Designing a minibinder for a bacterial MaoC family dehydratase

The binder covers two neighbouring parts of its target, a bacterial MaoC family dehydratase. One is a patch of helices and loops, with both oily and charged side chains, where the binder's first helix rests. The other is an exposed strand edge, which pairs with the binder's fourth strand. All structures and binding effects described here, however plausible, are computed rather than measured.

Target sequence: MADKSDIGRVGKPVKMRVEEGKIREFAKAIKDPNPLYVDEAAAKAERGGIMPPPTFLMTLAHWDDGEGQPHVKLDTRRILHGEQEFEFFKPIYAGDILTAVTKVTNVFEKSGGRGGTMTFVVMDTDFTNQKSEKVATARFTVIETGQAVAS

Starting binder, 80 residues: QDFLDDVAEDVLHQLKSQFPGVSITASSTSEDDTRTLEAKVGDDDDDDDDDDDAVARITVTVTLENGTLKVKMRINVNGV

Predicted starting complex, target first:
């Protein structure tokens, strides 16, 4: 179970190559027909190149063995997803190499009245490109419920 | 302007893919630099009233501020 002593834990840096083929696979998997994910000439003319969908960065956890995630004890049977926020400061294009560093920035509890204690774990990720520019940040909040419901 | 619409549509496609069969209600705001989408995810025919409120509201806000694109996706679980 996560607690405040987890604040400040940092996962290993994860490098992710933004590959054109992975963007196409992601777009197909989410059934996004936008031609700008597959038509390089059109994307170059309209956006300067093929750009991943904004939520593509969520796939980061699937690109390593989990070493990019800070070590926090969470019961996966009692996890709810709270918030995900992304801020993009500079364009990201196919061919970019991003380094992602994730850190636990907050852990707090809320009483749901009759529902028991819920623990919130906030994790922030900074994305830096191959030019050492910060291109994006993400904030992900997970909620661990105090009790698995017997239903 | 068209860029914000494209981003909002991309997020909508991802929500539909990740939550098949979910009811999605798209809404827009009157603000020039912002697009908002709302979706509801939950079990609406559950006859058991257990403590897990399965209904979740997903709100996506896409904002362009001073050349910075902000995409916020909040998943609000009922009762929290």
């Amino acid at each position: 179970m996560a607690d405040k002593s987890d604040i400040g834990r940092v996962g290993k840096p994860v490098k992710m190559r933004v590959e054109e083929g992975k963007i196409r696979e992601f777009a197909k998997a989410i059934k996004d027909p936008n031609p700008l994910y597959v038509d390089e000439a059109a994307a170059k003319a309209e956006r300067g190149g093929i750009m991943p969908p904004p939520t593509f960065l969520m796939t980061l956890a699937h690109w390593d063995d989990g070493e990019g995630q800070p070590h926090v004890k969470l019961d996966t049977r009692r996890i709810l997803h709270g918030e995900q926020e992304f801020e993009f400061f500079k364009p990201i294009y196919a061919g970019d190499i991003l380094t992602a560093v994730t850190k636990v920035t907050n852990v707090f509890e809320k009483s749901g009245g009759r529902g028991g204690t819920m623990t919130f774990v906030v994790m922030d990720t900074d994305f830096t490109n191959q030019k050492s520019e910060k291109v994006a940040t993400a904030r992900f909040t997970v909620i661990e419920t105090g009790q698995a419901v017997a239903s | 302007q068209d860029f914000l619409d494209d981003v909002a549509e991309d997020v909508l496609h991802q929500l539909k893919s990740q939550f098949p069969g979910v009811s999605i209600t798209a809404s827009s705001t009157s603000e020039d630099d912002t697009r908002t989408l709302e979706a509801k995810v939950g079990d609406d025919d559950d006859d058991d009233d257990d403590d897990d409120d399965a209904v979740a509201r997903i709100t996506v806000t896409v904002t362009l501020e001073n050349g910075t694109l902000k995409v916020k996706m909040r998943i609000n679980v009922n009762g929290v």

Each mutant is built on the best design so far, called the working design, and compared with it. Swapped residues always belong to the binder, and the partners they touch belong to the target.

1. Asparagine goes in place of Asp10 and phenylalanine in place of Gln14, both on the helix. Asp10 hydrogen-bonds to target Tyr37 but sits near the like-charged Asp32, while Gln14 touches Ile30 and Thr55. Is this a gain or a loss for binding? A large predicted gain, and it becomes the working design. Asn10 hydrogen-bonds to Asp32 and Thr55, and Phe14 nestles against Phe26, Ile30, Thr55 and Met58. Relieving charge repulsion and covering an oily patch probably both contribute.

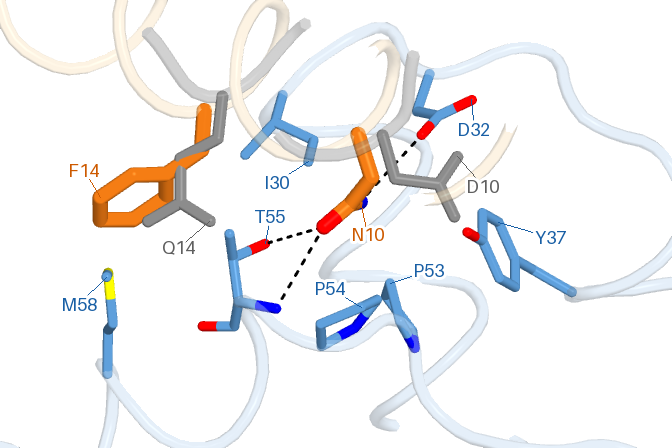
Asn10 and Phe14 in place of Asp10 and Gln14 near target Ile30, Asp32, Thr55 and Met58, with old side chains gray, new ones orange and target residues blue. Here and below, any dashes link polar atoms that lie close in one sampled model; a bond that most other predictions lack is treated as absent in the text.

2. Asparagine replaces Phe14 on that oily patch, and glutamate replaces Lys70, a strand residue salt-bridged to target Glu85 and Glu87. Does the pair help, hurt or do neither? It is predicted to hurt badly. No reliable bound arrangement emerges, so the reasons rest on chemistry alone: asparagine probably covers the patch poorly, and glutamate would face two acids.

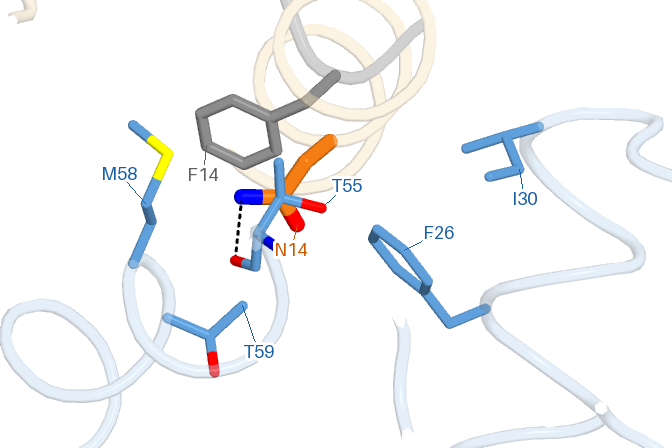
Asparagine in place of Phe14, near target Phe26, Ile30, Thr55 and Met58.

3. Leucine replaces the helix's Asp6, which hydrogen-bonds to target Asn34 and salt-bridges to Arg47, and glutamine replaces Asn10, the partner of Asp32 and Thr55. Is this an upgrade? No, it is modelled as a steep downgrade. Leu6 finds no lasting partner, Gln10 keeps a hydrogen bond to Thr55 but not Asp32, and binder Phe3 leaves Arg47. Lost polar pairings at either position could be responsible.

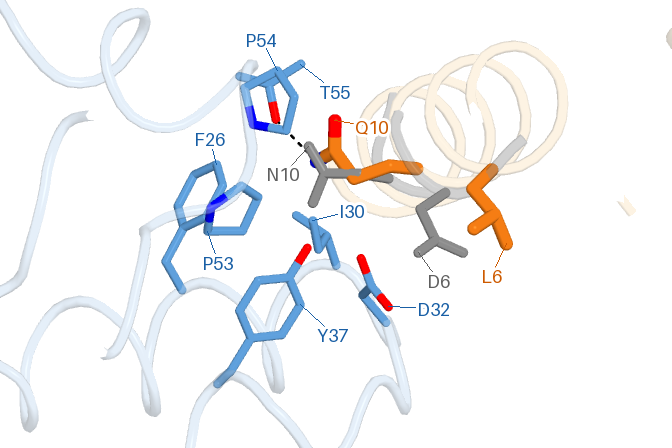
Gln10 and Leu6 in place of Asn10 and Asp6, with target Asp32, Tyr37, Pro54 and Thr55.

4. Methionine goes in place of Phe14 on the oily patch, and serine in place of the strand's Met73, which lies against target Met58 and Gln84. Would you expect a gain or a loss? The prediction is a loss. Met14 reaches Phe26 and Thr55 but misses Ile30 and Met58, and Ser73 keeps only its backbone bond to Gln84. Thinner nonpolar cover around Met58 is a plausible cause.

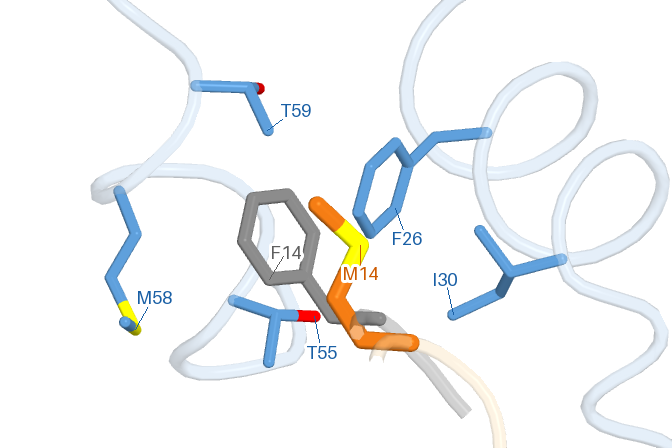
Methionine in place of Phe14, near target Phe26, Ile30, Thr55 and Met58.

5. Methionine again replaces Phe14, now with lysine in place of Ile75, a strand residue that touches target His81 and pairs its backbone with Gly82. Helpful, harmful or neutral? Neutral, as computed, so neither swap is kept. Here Met14 reaches all of phenylalanine's partners, while Lys75 only grazes His81 and Gly82. Methionine can apparently serve at position 14, though its flexibility may make the fit less dependable.

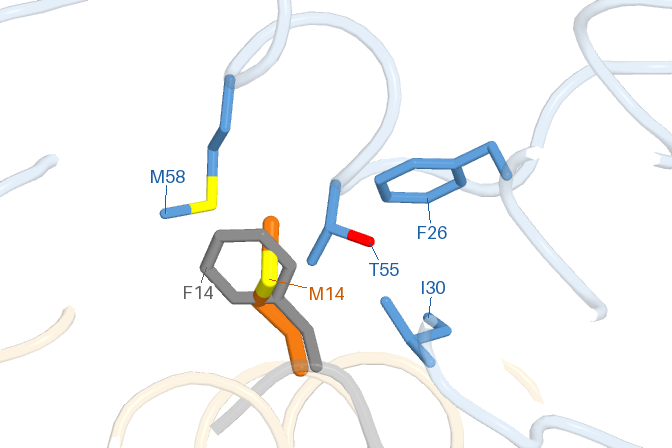
Methionine in place of Phe14, with target Phe26, Ile30, Thr55 and Met58.

6. Aspartate replaces the helix's His13, which lies along target Ile30 to Pro33 and hydrogen-bonds to the Lys31 backbone. Arginine replaces Val71, whose backbone pairs with target Phe86. Does this improve on the working design? No, predicted binding is far worse, and the binder cannot be placed with confidence. Aspartate may be repelled by Asp32, and arginine may be too long and charged for the space near Pro54 and Phe86.

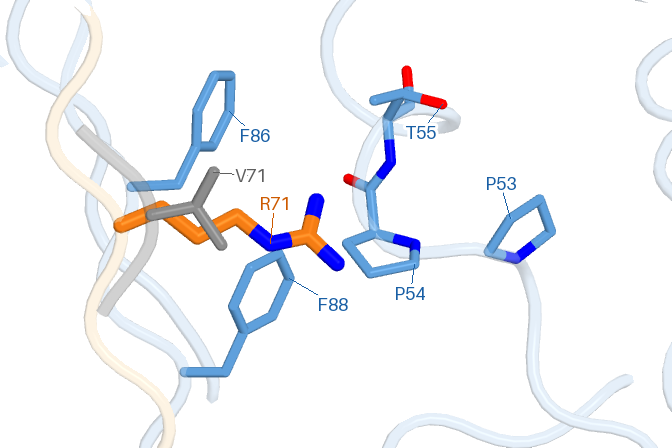
Arginine in place of Val71, laid onto the earlier design's pose near target Pro54, Phe86 and Phe88.

7. Methionines replace both Asp6, the partner of target Asn34 and Arg47, and Phe14 on the oily patch. Is that a gain or a loss? A heavy predicted loss, with no trustworthy pose to inspect. Since Met14 is tolerated in mutant 5, suspicion falls mainly on removing Asp6, although the swaps may compound each other.

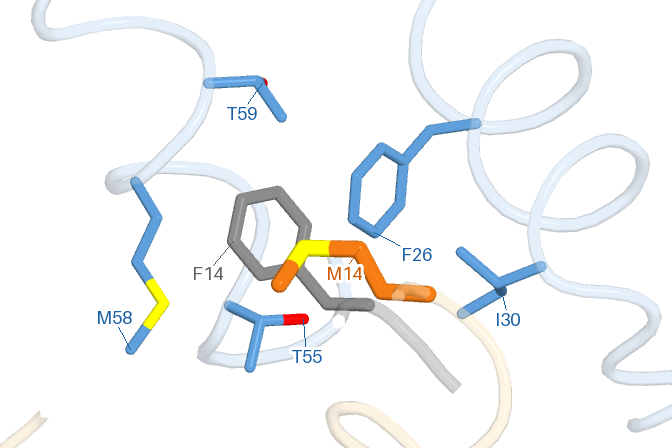
Methionine in place of Phe14, beside target Phe26, Ile30, Met58 and Thr59.

8. Threonine goes in place of Asp6, the charge partner of target Arg47, and tryptophan in place of the strand's Thr68, which rests on Phe89. How would you rate the pair? It is expected to hurt greatly. Trp68 still meets Phe89, but Thr6 merely brushes Asn34, and binder Phe3, Lys72 and Met73 each lose some packing. The missing salt bridge is a likely cause, though tryptophan's bulk could also disturb the strand.

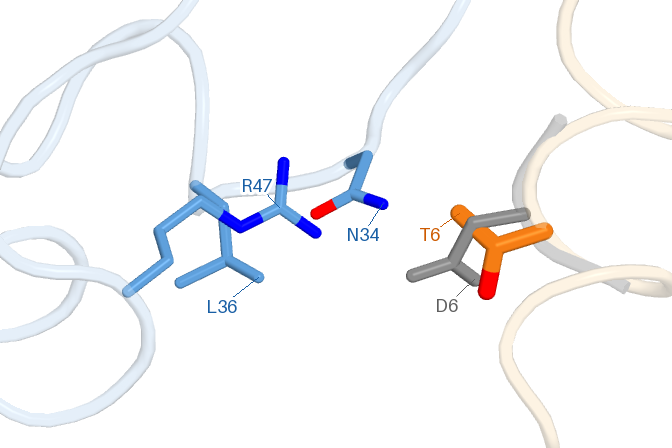
Threonine in place of Asp6, near target Asn34, Leu36 and Arg47.

9. Arginine replaces His13 along target Ile30 to Pro33, and isoleucine replaces Val71 opposite Phe86. Is this an upgrade? No, it is a predicted sideways move and is not adopted. Arg13 reproduces histidine's contacts, including the bond to the Lys31 backbone. Ile71 keeps the strand pairing and adds a contact with Pro54. Both seem to do much the same job as the residues they replace.

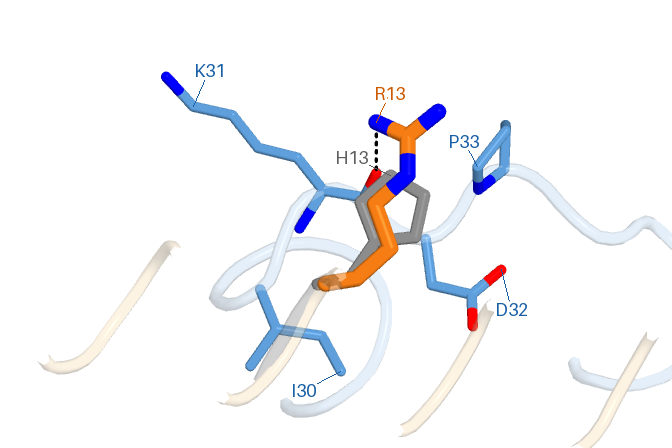
Arginine in place of His13, beside target Ile30, Lys31, Asp32 and Pro33.

10. On the strand, leucine goes in place of Arg74, which salt-bridges to target Glu83, and tyrosine in place of Val77, which has no consistent partner in the working design. Gain or loss? A computed gain, and this mutant becomes the working design. Tyr77 lies against Leu80 and His81 and hydrogen-bonds to the His81 backbone, while Leu74 hardly reaches Gly82 and Glu83. Tyrosine's longer reach plausibly outweighs the lost bridge, but neither swap is tested alone.

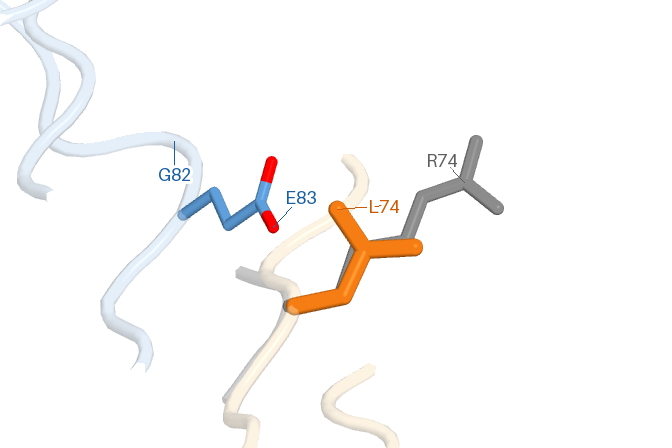
Leucine in place of Arg74, near target Gly82 and Glu83.

11. Tyrosine replaces Asp6, still paired with target Asn34 and Arg47, and glycine replaces the helix's Ser17, which touches Ile30. Does this help, hurt or change nothing? It hurts severely in the prediction. Tyr6 hydrogen-bonds to Tyr37 and Arg47 and touches Pro54, but Gly17 loses Ile30 and binder Phe3 loses Arg47. The new contacts may be a poor trade for a charge pair, and glycine may also loosen the helix.

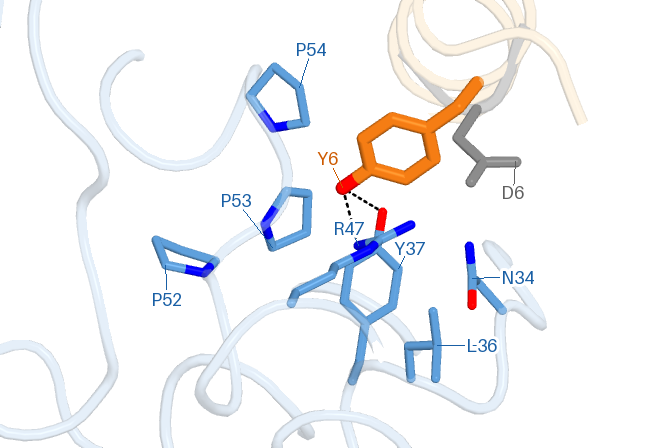
Tyrosine in place of Asp6, among target Asn34, Tyr37, Arg47 and Pro54.

12. Alanine replaces the helix's Val7, which rests on target Pro54, and isoleucine replaces Met73 beside Met58 and Gln84. Is this a step up? No, modelled binding is about level, so the working design stands. Ala7 only skims Pro54, and Ile73 retains just the backbone bond to Gln84. New contacts elsewhere may compensate, including binder Phe3 with target Met51 and binder Leu69 with Pro54.

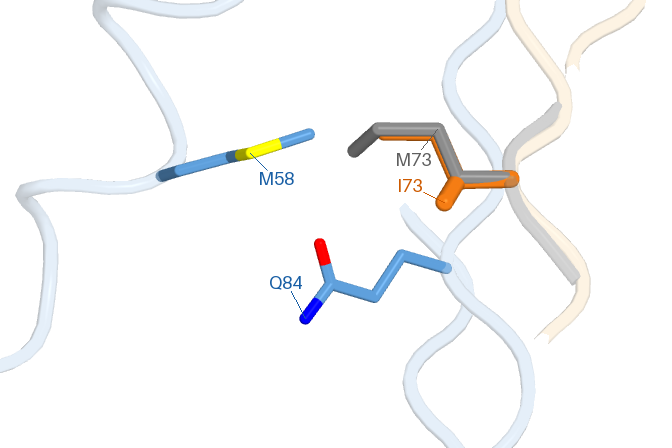
Isoleucine in place of Met73, near target Met58 and Gln84.

13. Alanine goes in place of Ser17, next to target Ile30, and histidine in place of the strand's Lys72, which touches Glu85 and salt-bridges to Glu83. A gain or a loss, in your view? Seemingly neither: the prediction is a wash, and both swaps are dropped. Ala17 still meets Ile30, and His72 touches both glutamates, with a hydrogen bond to Glu83 that may stand in for the bridge.

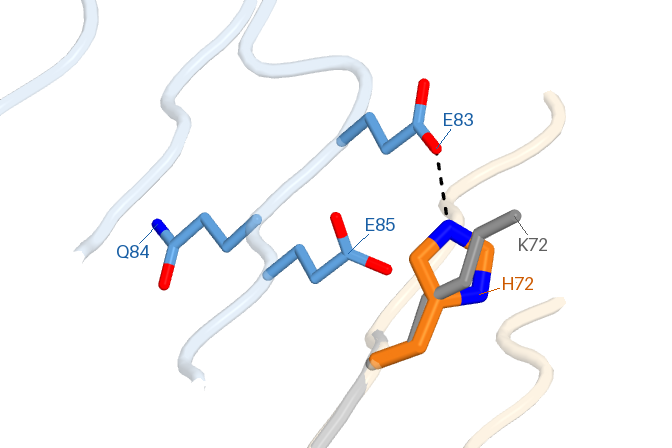
Histidine in place of Lys72, opposite target Glu83, Gln84 and Glu85.

14. Alanine again replaces Ser17 beside target Ile30, this time with isoleucine in place of Val71, the backbone partner of Phe86. Helpful, harmful or neutral? Predicted to be neutral, and not carried forward. Both contacts survive, and Ile71 again reaches Pro54. As in mutant 9, that extra touch appears to add little.

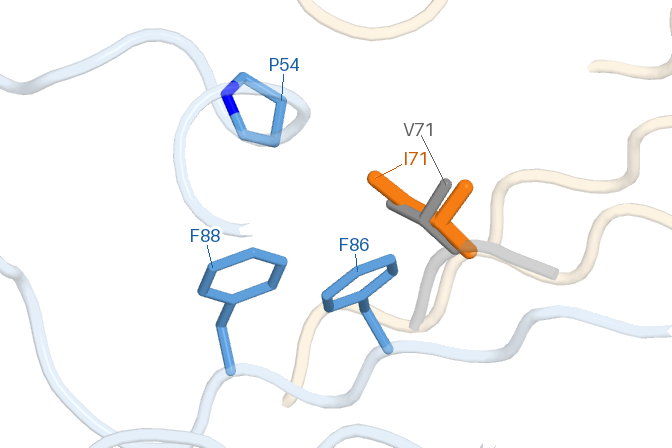
Isoleucine in place of Val71, near target Pro54, Phe86 and Phe88.

15. Glutamate replaces Leu69, which lies against target Phe88 and pairs with its backbone, and serine replaces Leu74, in faint contact with Gly82 and Glu83. Is this an upgrade? No, it is a large computed downgrade. Ser74 hydrogen-bonds to Glu83 and some contacts form elsewhere, but Glu69 comes away from the target, binder Thr68 leaves Phe89, and binder Lys70 loses its bridge to Glu87. A charge beside the nonpolar Phe88 probably unseats this end of the strand.

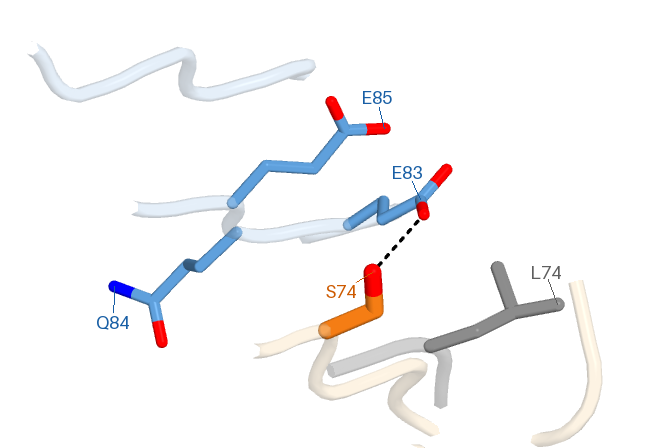
Serine in place of Leu74 near target Glu83, Gln84 and Glu85, with the old binder laid onto the new pose.

16. On the helix, aspartate goes in place of Phe3, which leans on target Arg47, and tyrosine in place of Asn10, which hydrogen-bonds to Asp32 and Thr55. Does binding gain or lose? It is predicted to lose heavily, and no dependable pose remains to show why. Tyrosine is probably too large for asparagine's niche, and losing the Phe3 ring may add to the cost.

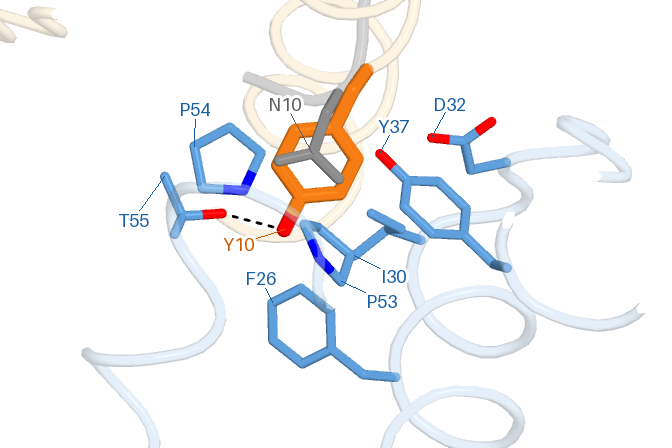
Tyrosine in place of Asn10, among target Asp32, Tyr37, Pro53, Pro54 and Thr55.

17. Arginine replaces His13, along target Ile30 to Pro33, and histidine replaces Phe14 on the oily patch. Do they help, hurt or make no difference? They are expected to hurt. Arg13 misses Pro33, His14 misses Ile30, and binder Asn10 loses its bond to Asp32. Because Arg13 is tolerated in mutant 9, the smaller, more polar ring at position 14 is the likelier cause.

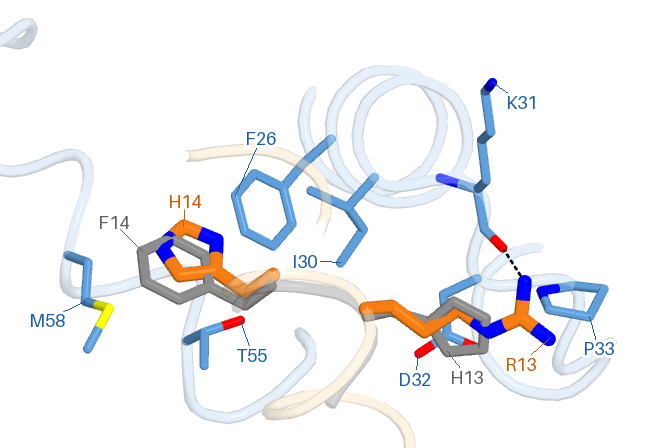
Arg13 and His14 in place of His13 and Phe14, with target Phe26, Ile30, Asp32, Pro33 and Met58.

18. Glutamate replaces Gln1, a loop residue with no regular target partner, and glycine replaces Lys70, which salt-bridges to target Glu87. Is this an upgrade over the working design? No, it is a predicted downgrade. Glu1 remains unengaged, and Gly70 scarcely meets Phe86 and Glu87. The lost charge pair and glycine's weak tendency to form strands are both plausible reasons.

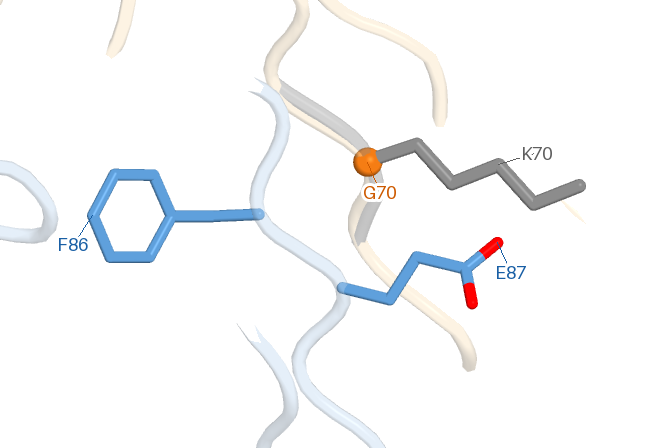
Glycine in place of Lys70, near target Phe86 and Glu87.

The best design overall is mutant 10, which carries Asn10, Phe14, Leu74 and Tyr77. It is predicted to bind far better than the starting binder, and its interface is modelled with confidence.

Final sequence: QDFLDDVAENVLHFLKSQFPGVSITASSTSEDDTRTLEAKVGDDDDDDDDDDDAVARITVTVTLENGTLKVKMLINYNGV

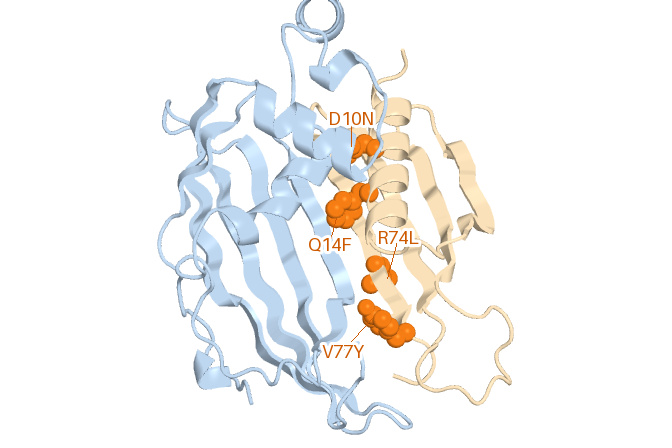
The whole final complex, with the target pale blue, the binder pale orange and the side chains that differ from the start as orange spheres.

On the binder's helix, the predictions favor aspartate at position 6 for target Asn34 and Arg47, a compact neutral amide at 10 for Asp32 and Thr55, and a large nonpolar side chain, preferably phenylalanine, at 14 for Phe26, Ile30 and Met58.

Along the strand, they favor unbroken backbone pairing with the target's edge, supported by leucine at 69 against Phe88 and lysine at 70 opposite Glu87. A nonpolar residue appears to suit 73, and tyrosine at 77, tested together with leucine at 74, reaches target Leu80 and His81. Positions 7, 13, 17, 71 and 72 accept some modest swaps without predicted benefit.

The predictions argue against removing the charge at 6, enlarging 10, making 14 polar, putting acids near the target's acids, placing charges at 69 or 71, and introducing glycine into the helix or strand. Since the swaps come in pairs, each preference for a single position remains an inference.